# Substitutions in a minibinder against a bacterial NUDIX domain-containing protein

An exposed β-strand poses a mixed chemical problem: its backbone offers hydrogen bonds with strict geometry, while its side chains need partners of matching shape and polarity. On this bacterial NUDIX domain-containing protein, the site sets aromatic rings and valines among arginines and a threonine.

Target sequence: MRREFSAGAVVVRRMRGRWWIALVRPRREHHRPEVWALPKGQLDPGERPLEAALREVREETGLRARGEHKLGDVRYVYTWDGERIFKVVSFFLLQATGGRLGDLPPGMEIEVAETRWVPLAEAPSRLSYGGEKQMARQAVDALAGVPPAAASR

Starting binder, 72 residues: DENEIVILWFILRGKEASVKMTNKQMNQVVDSFEVTKDAVYFIIDGQRYRVYEEDGRIVLKNLTTGEVVDRF

Structures and outcomes alike are computed, not measured. At the start, the binder's first strand runs along target R75 to V77, paired through the backbone of binder W9. A binder helix covers target F86, and the loop after it reaches target R84. Each trial is compared with the template, the best design so far.

## Trial 1: L12F

For the L12F variant, predicted binding deteriorates sharply. Neither leucine nor phenylalanine at this first-strand position keeps steady contact with the target, so the contacts do not explain the loss. The starting design remains the template.

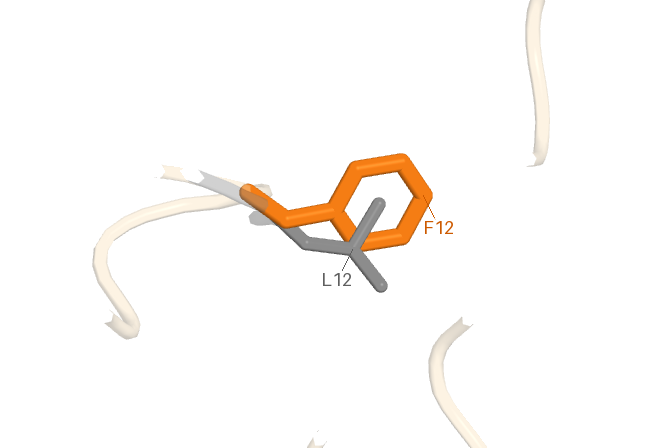
Close-up of L12F, with the old side chain gray and the new one orange; target residues, blue in other views, are too distant to be drawn. Here and below, any dashes link polar atoms that lie close in one sampled model; the description keeps to bonds found in a majority of the models.

## Trial 2: E16H and F33W

The binder with E16H and F33W is expected to bind far less avidly than the template. Binder E16, in the second strand, hydrogen-bonds to the backbone of target G130, and binder F33, in the loop, rests against target M1, V77 and R84. The variant cannot be placed reliably, and neither substitution can be singled out. Both are dropped.

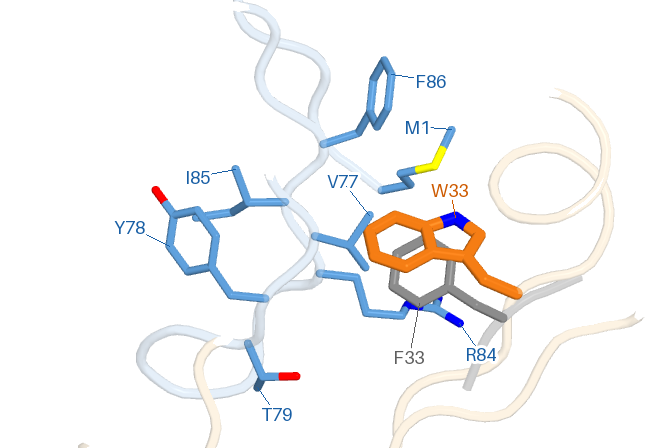
F33W with target residues including M1, V77 and R84.

## Trial 3: I11P and M26A

Were the binder to take on I11P and M26A, the predicted result would be a large loss of binding. The binder docks differently: its position 11 meets target D73 instead of Y76, and alanine in the helix gives up methionine's contacts with target R75 and F86. Proline lacks a backbone NH and may disrupt the strand, though either substitution could be responsible. Neither is kept.

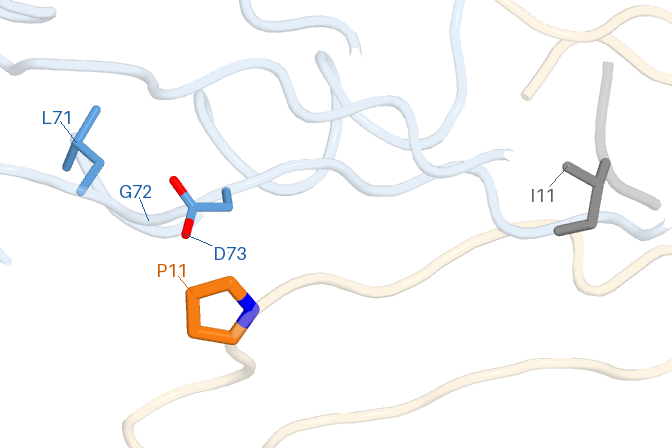
I11P, with the old binder laid onto the new pose beside target L71, G72 and D73.

## Trial 4: M26Y

With M26Y, modelled binding deteriorates greatly. Tyrosine lies against target R75 and F86, as methionine does, but binder W9 loses its packing against R75 and binder F33 its backbone hydrogen bond to target R84. The rigid ring may shift the interface in a way that new contacts with target F86 and V77 cannot offset. Methionine stays.

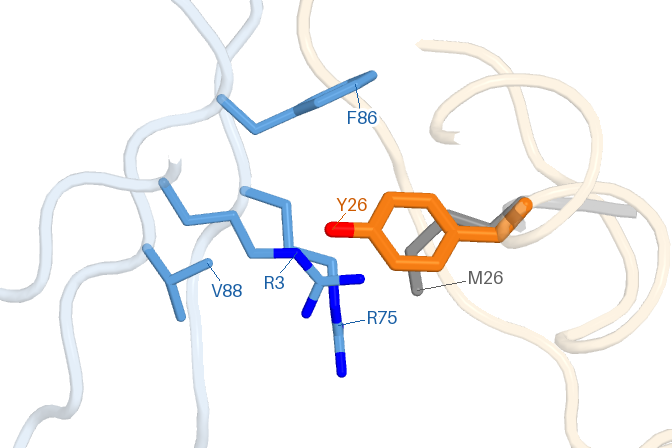
M26Y with target R3, R75, F86 and V88.

## Trial 5: F10I

The binder with F10I is predicted to bind more avidly than the template. Phenylalanine in the first strand presses against target V77, whereas isoleucine only grazes it. Binder W9 gains target V74 and binder F33 gains target I85, but other contacts lapse, including W9's backbone bond to V77. A smaller, β-branched residue may suit this strand better. F10I joins the template.

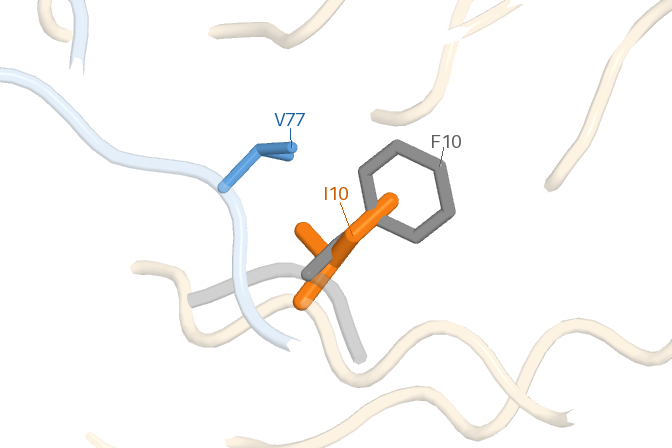
F10I beside target V77.

## Trial 6: F33L

In the prediction, F33L looks like a far worse binder than the template. Leucine keeps target M1 and V77 and adds F86, but loses I85 and R84, including the backbone hydrogen bond. Strand pairing with V77 increases without rescuing the variant, which suggests that the ring's fit near R84 matters. F33 stays.

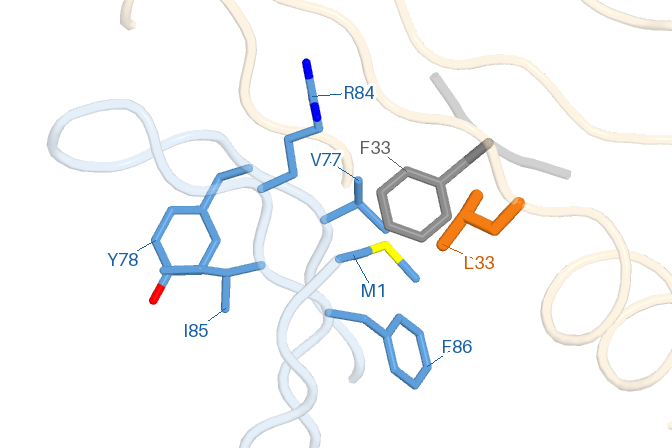
F33L with target residues including M1, V77, R84 and F86.

## Trial 7: F33Q and E34L

For the variant with F33Q and E34L, computed binding falls steeply. Glutamine preserves the loop's backbone bond to target R84 but does not pack against R84 or I85, so that bond alone seems insufficient. Binder position 34 only brushes R84 with either side chain. Losing the ring is the likelier cause, though it is not isolated here. Both are discarded.

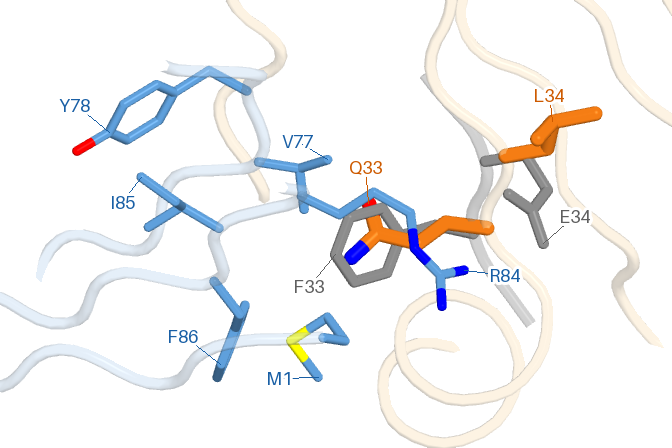
F33Q and E34L with target residues including V77, R84 and I85.

## Trial 8: F33E

The F33E binder is expected to bind much less avidly than the template. Phenylalanine sits among target M1, V77, R84 and I85, while the variant has no dependable placement. Although glutamate could in principle pair with arginine, a charge is probably costly among these largely nonpolar neighbours. The template stands.

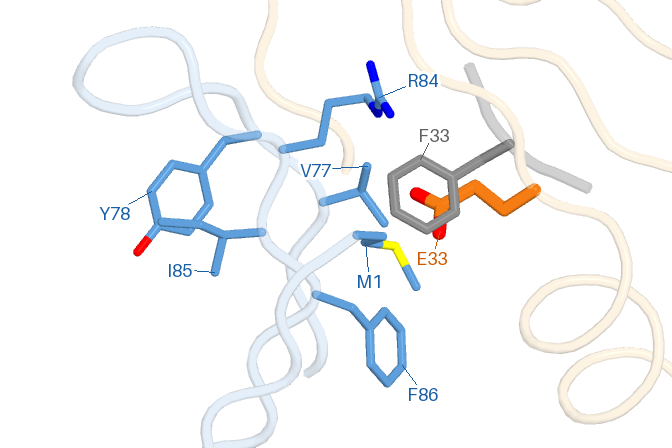
F33E with target residues including M1, V77, R84 and I85.

## Trial 9: E34D

Were the binder to take on E34D, predicted binding would hardly change. Both acids, at the start of the third strand, only skim target R84, so shortening the side chain probably sacrifices little. E34 is retained.

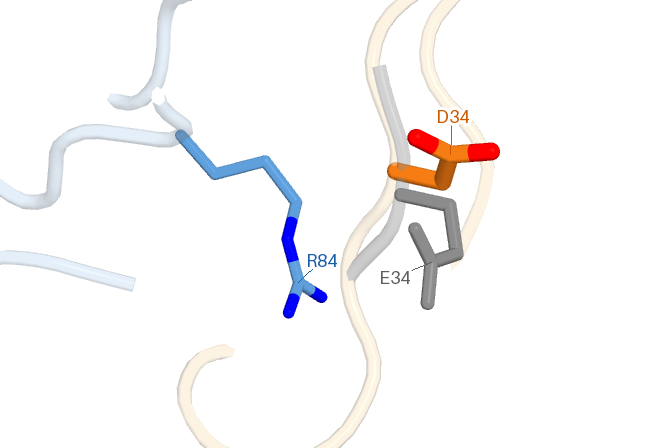
E34D beside target R84.

## Trial 10: N23D and F33L

With N23D and F33L, predicted binding deteriorates severely. Aspartate in the binder's helix turns a glancing contact with target R75 into a salt bridge, while leucine again loses target R84 and I85. F33L alone is enough for a large loss, and the salt bridge does not make up for it. Neither is adopted.

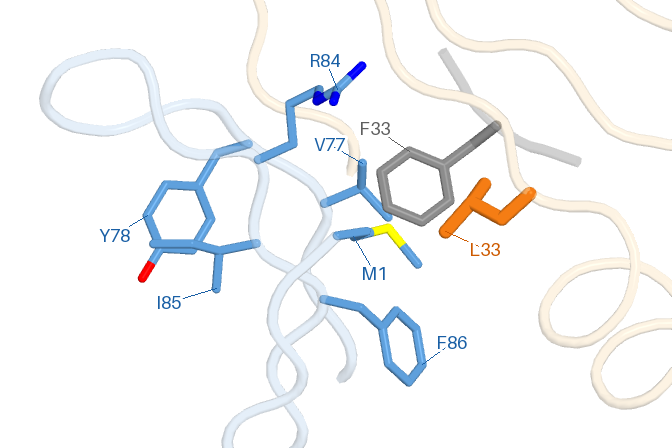
F33L with target residues including R84, I85 and F86.

## Trial 11: L63I

The binder with L63I is predicted to bind about as avidly as the template. This loop position has no lasting target contact in either form. Binder M26 regains target F86 without evident benefit, and L63 stays.

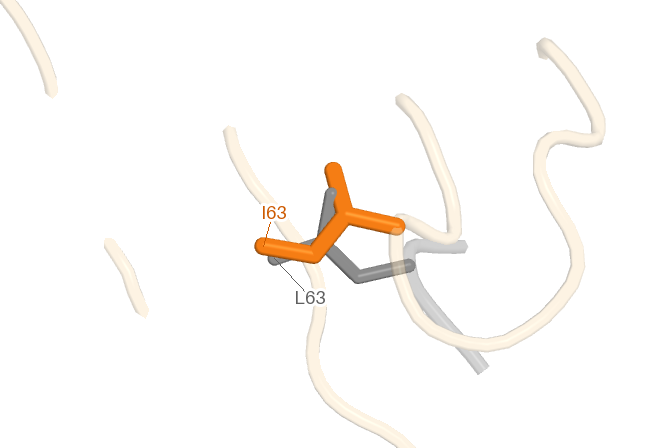
L63I, with no target residue near enough to draw.

## Trial 12: S18P

As modelled, S18P looks like a better binder than the template. Neither residue at this second-strand position steadily touches the target. Elsewhere, binder W9 recovers its packing against target R75 and its backbone bond to V77, and binder I10 settles onto V77, although binder F33 and V35 lose some contacts. Proline may act indirectly, by reshaping the neighbouring strand. S18P is carried forward.

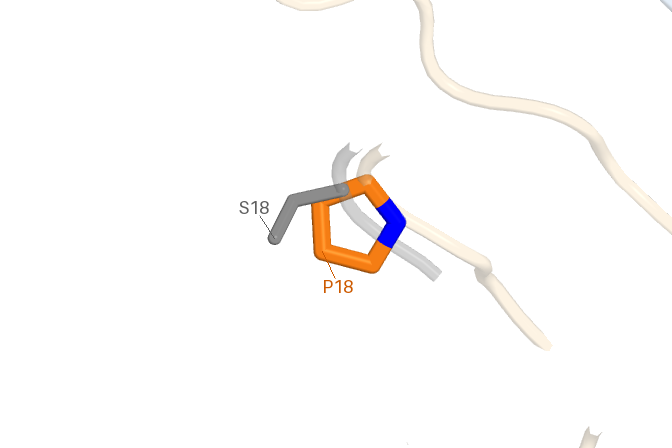
S18P, with no target residue close enough to show.

## Trial 13: I10Y

For the I10Y variant, expected binding deteriorates drastically. Isoleucine rests on target V77, but with tyrosine no reliable arrangement emerges. Since phenylalanine also ranks below isoleucine, this position appears to prefer a compact aliphatic side chain to a ring. I10 remains.

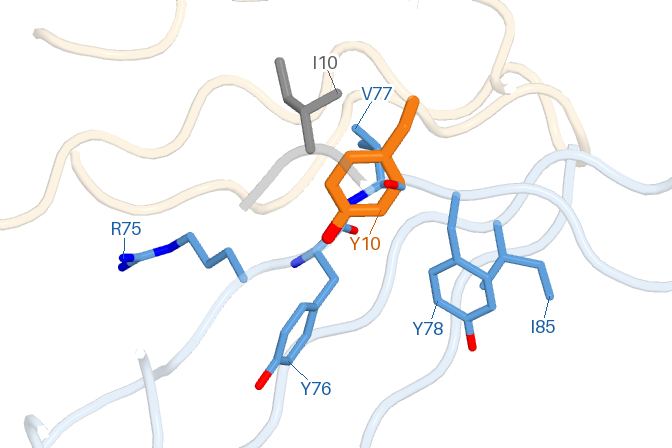
I10Y laid onto the earlier design's pose, with target residues including Y76, V77 and Y78.

## Trial 14: V30L

The V30L binder is expected to bind roughly as avidly as the template. Both side chains reach from the helix to target M1 and F86, suggesting room for an extra carbon. Some contacts elsewhere lapse at no clear cost. The template keeps valine.

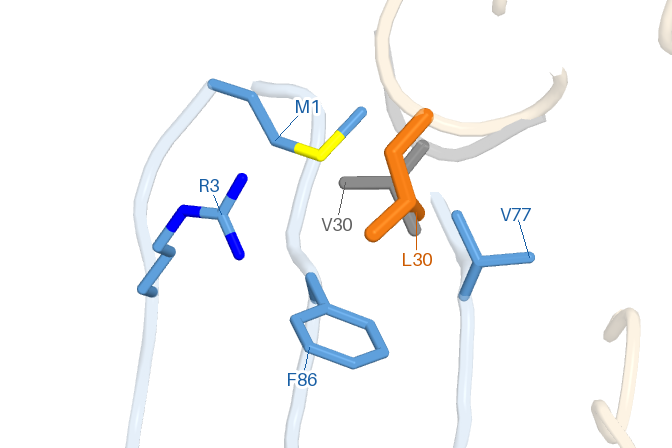
V30L with target M1, R3, V77 and F86.

## Trial 15: V35T and I58L

Were the binder to take on V35T and I58L, predicted binding would improve. Threonine keeps valine's packing against target T79 and adds a hydrogen bond to it, while binder F33 gains target Y78. Binder position 58, in the sixth strand, has no steady target contact before or after. Matching one hydroxyl with another is a plausible explanation, but neither substitution is tested alone. Both enter the template.

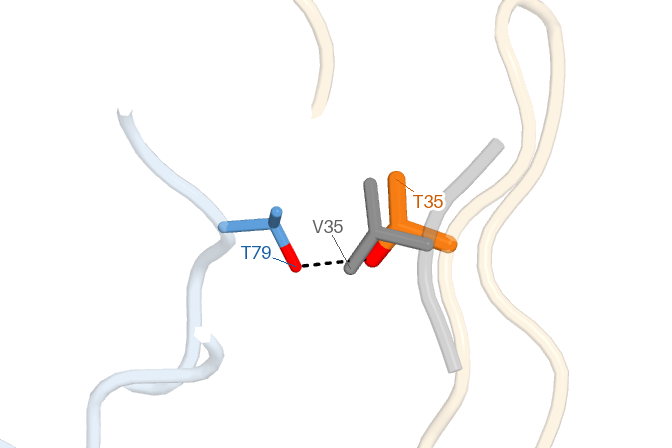
V35T beside target T79.

## Trial 16: L8I and E16I

With L8I and E16I, computed binding weakens greatly. Binder L8 spans target R75, Y76 and V77, whereas isoleucine, branching closer to the backbone, reaches only V77. Nonpolar I16 on the binder cannot replace glutamate's hydrogen bond to target G130. Either loss could matter, and both substitutions are dropped.

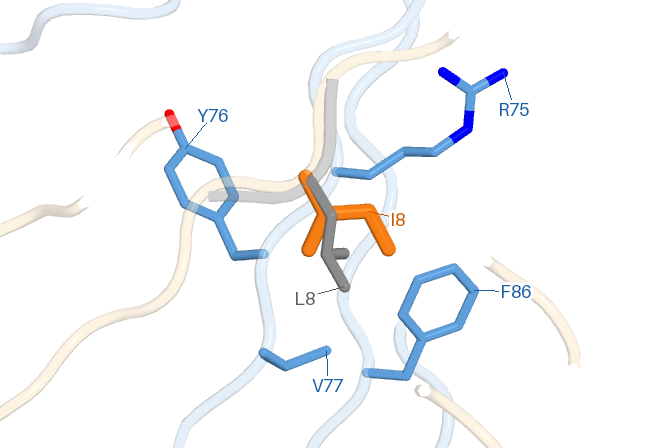
L8I with target R75, Y76, V77 and F86.

## Trial 17: W9T and F33W

The binder with W9T and F33W is predicted to bind far less avidly than the template. Threonine maintains the strand pairing and touches target Y76, but loses the indole's packing against V74, R75, G130 and G131. Binder W33 keeps phenylalanine's contacts and adds a hydrogen bond to target T79. This points toward W9T without clearing F33W. Neither is kept.

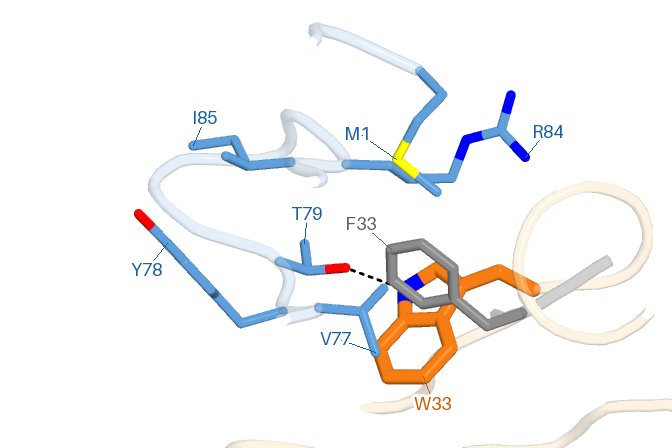
F33W with target residues including V77, Y78, T79 and R84.

## Trial 18: I7M and E16K

In the prediction, the variant with I7M and E16K looks like a much worse binder than the template. Binder position 7, in the first strand, makes only marginal contact either way. Lysine loses glutamate's bond to target G130 and merely brushes Y129. Its amine cannot accept a backbone hydrogen bond, a plausible cause that the paired trial cannot confirm. The template is unchanged.

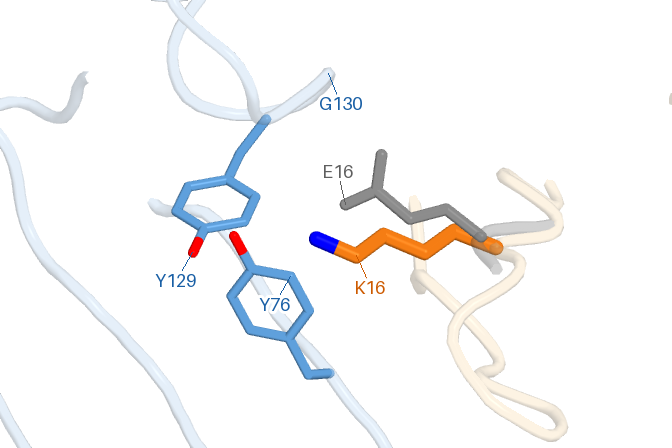
E16K with target Y76, Y129 and G130.

## The resulting design

The best design carries F10I, S18P, V35T and I58L. Its interface is confidently modelled, and its predicted binding is far better than that of the start.

Final sequence: DENEIVILWIILRGKEAPVKMTNKQMNQVVDSFETTKDAVYFIIDGQRYRVYEEDGRLVLKNLTTGEVVDRF

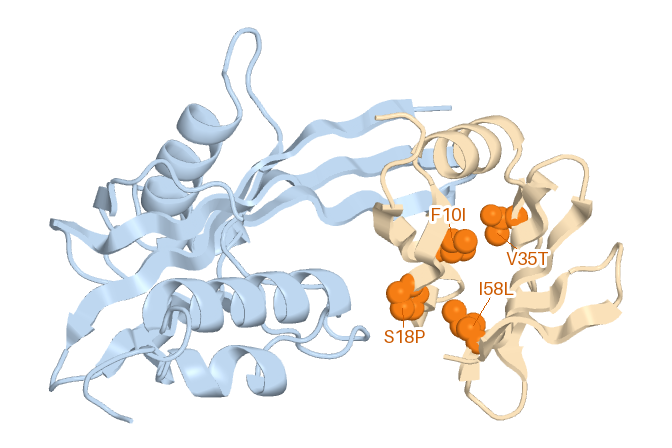
The whole final complex, with the target pale blue, the binder pale orange and side chains that differ from the start as orange spheres.

## What this target wants from a binder

The predictions favor a strand that pairs with target R75 and V77 through the backbone of binder positions 9 and 11. Along it, they favor leucine at 8, tryptophan at 9 reaching target G130 and G131, and compact isoleucine at 10. Glutamate at binder position 16 supplies an acceptor for the backbone of G130. The preferences at 8, 9, 11 and 16 rest on paired substitutions and are less certain.

The clearest predicted preference is phenylalanine at binder position 33, against target M1, V77, Y78 and R84. Over target F86, the binder's helix does well with flexible methionine at 26 and valine or leucine at 30. Proline at 18 is favored, apparently indirectly, as is threonine at 35 facing target T79, at least alongside leucine at 58.

The predictions argue against leucine or glutamate at binder position 33, phenylalanine or tyrosine at 10, tyrosine at 26 and phenylalanine at 12. They also caution against giving up close packing in exchange for an added salt bridge or hydrogen bond.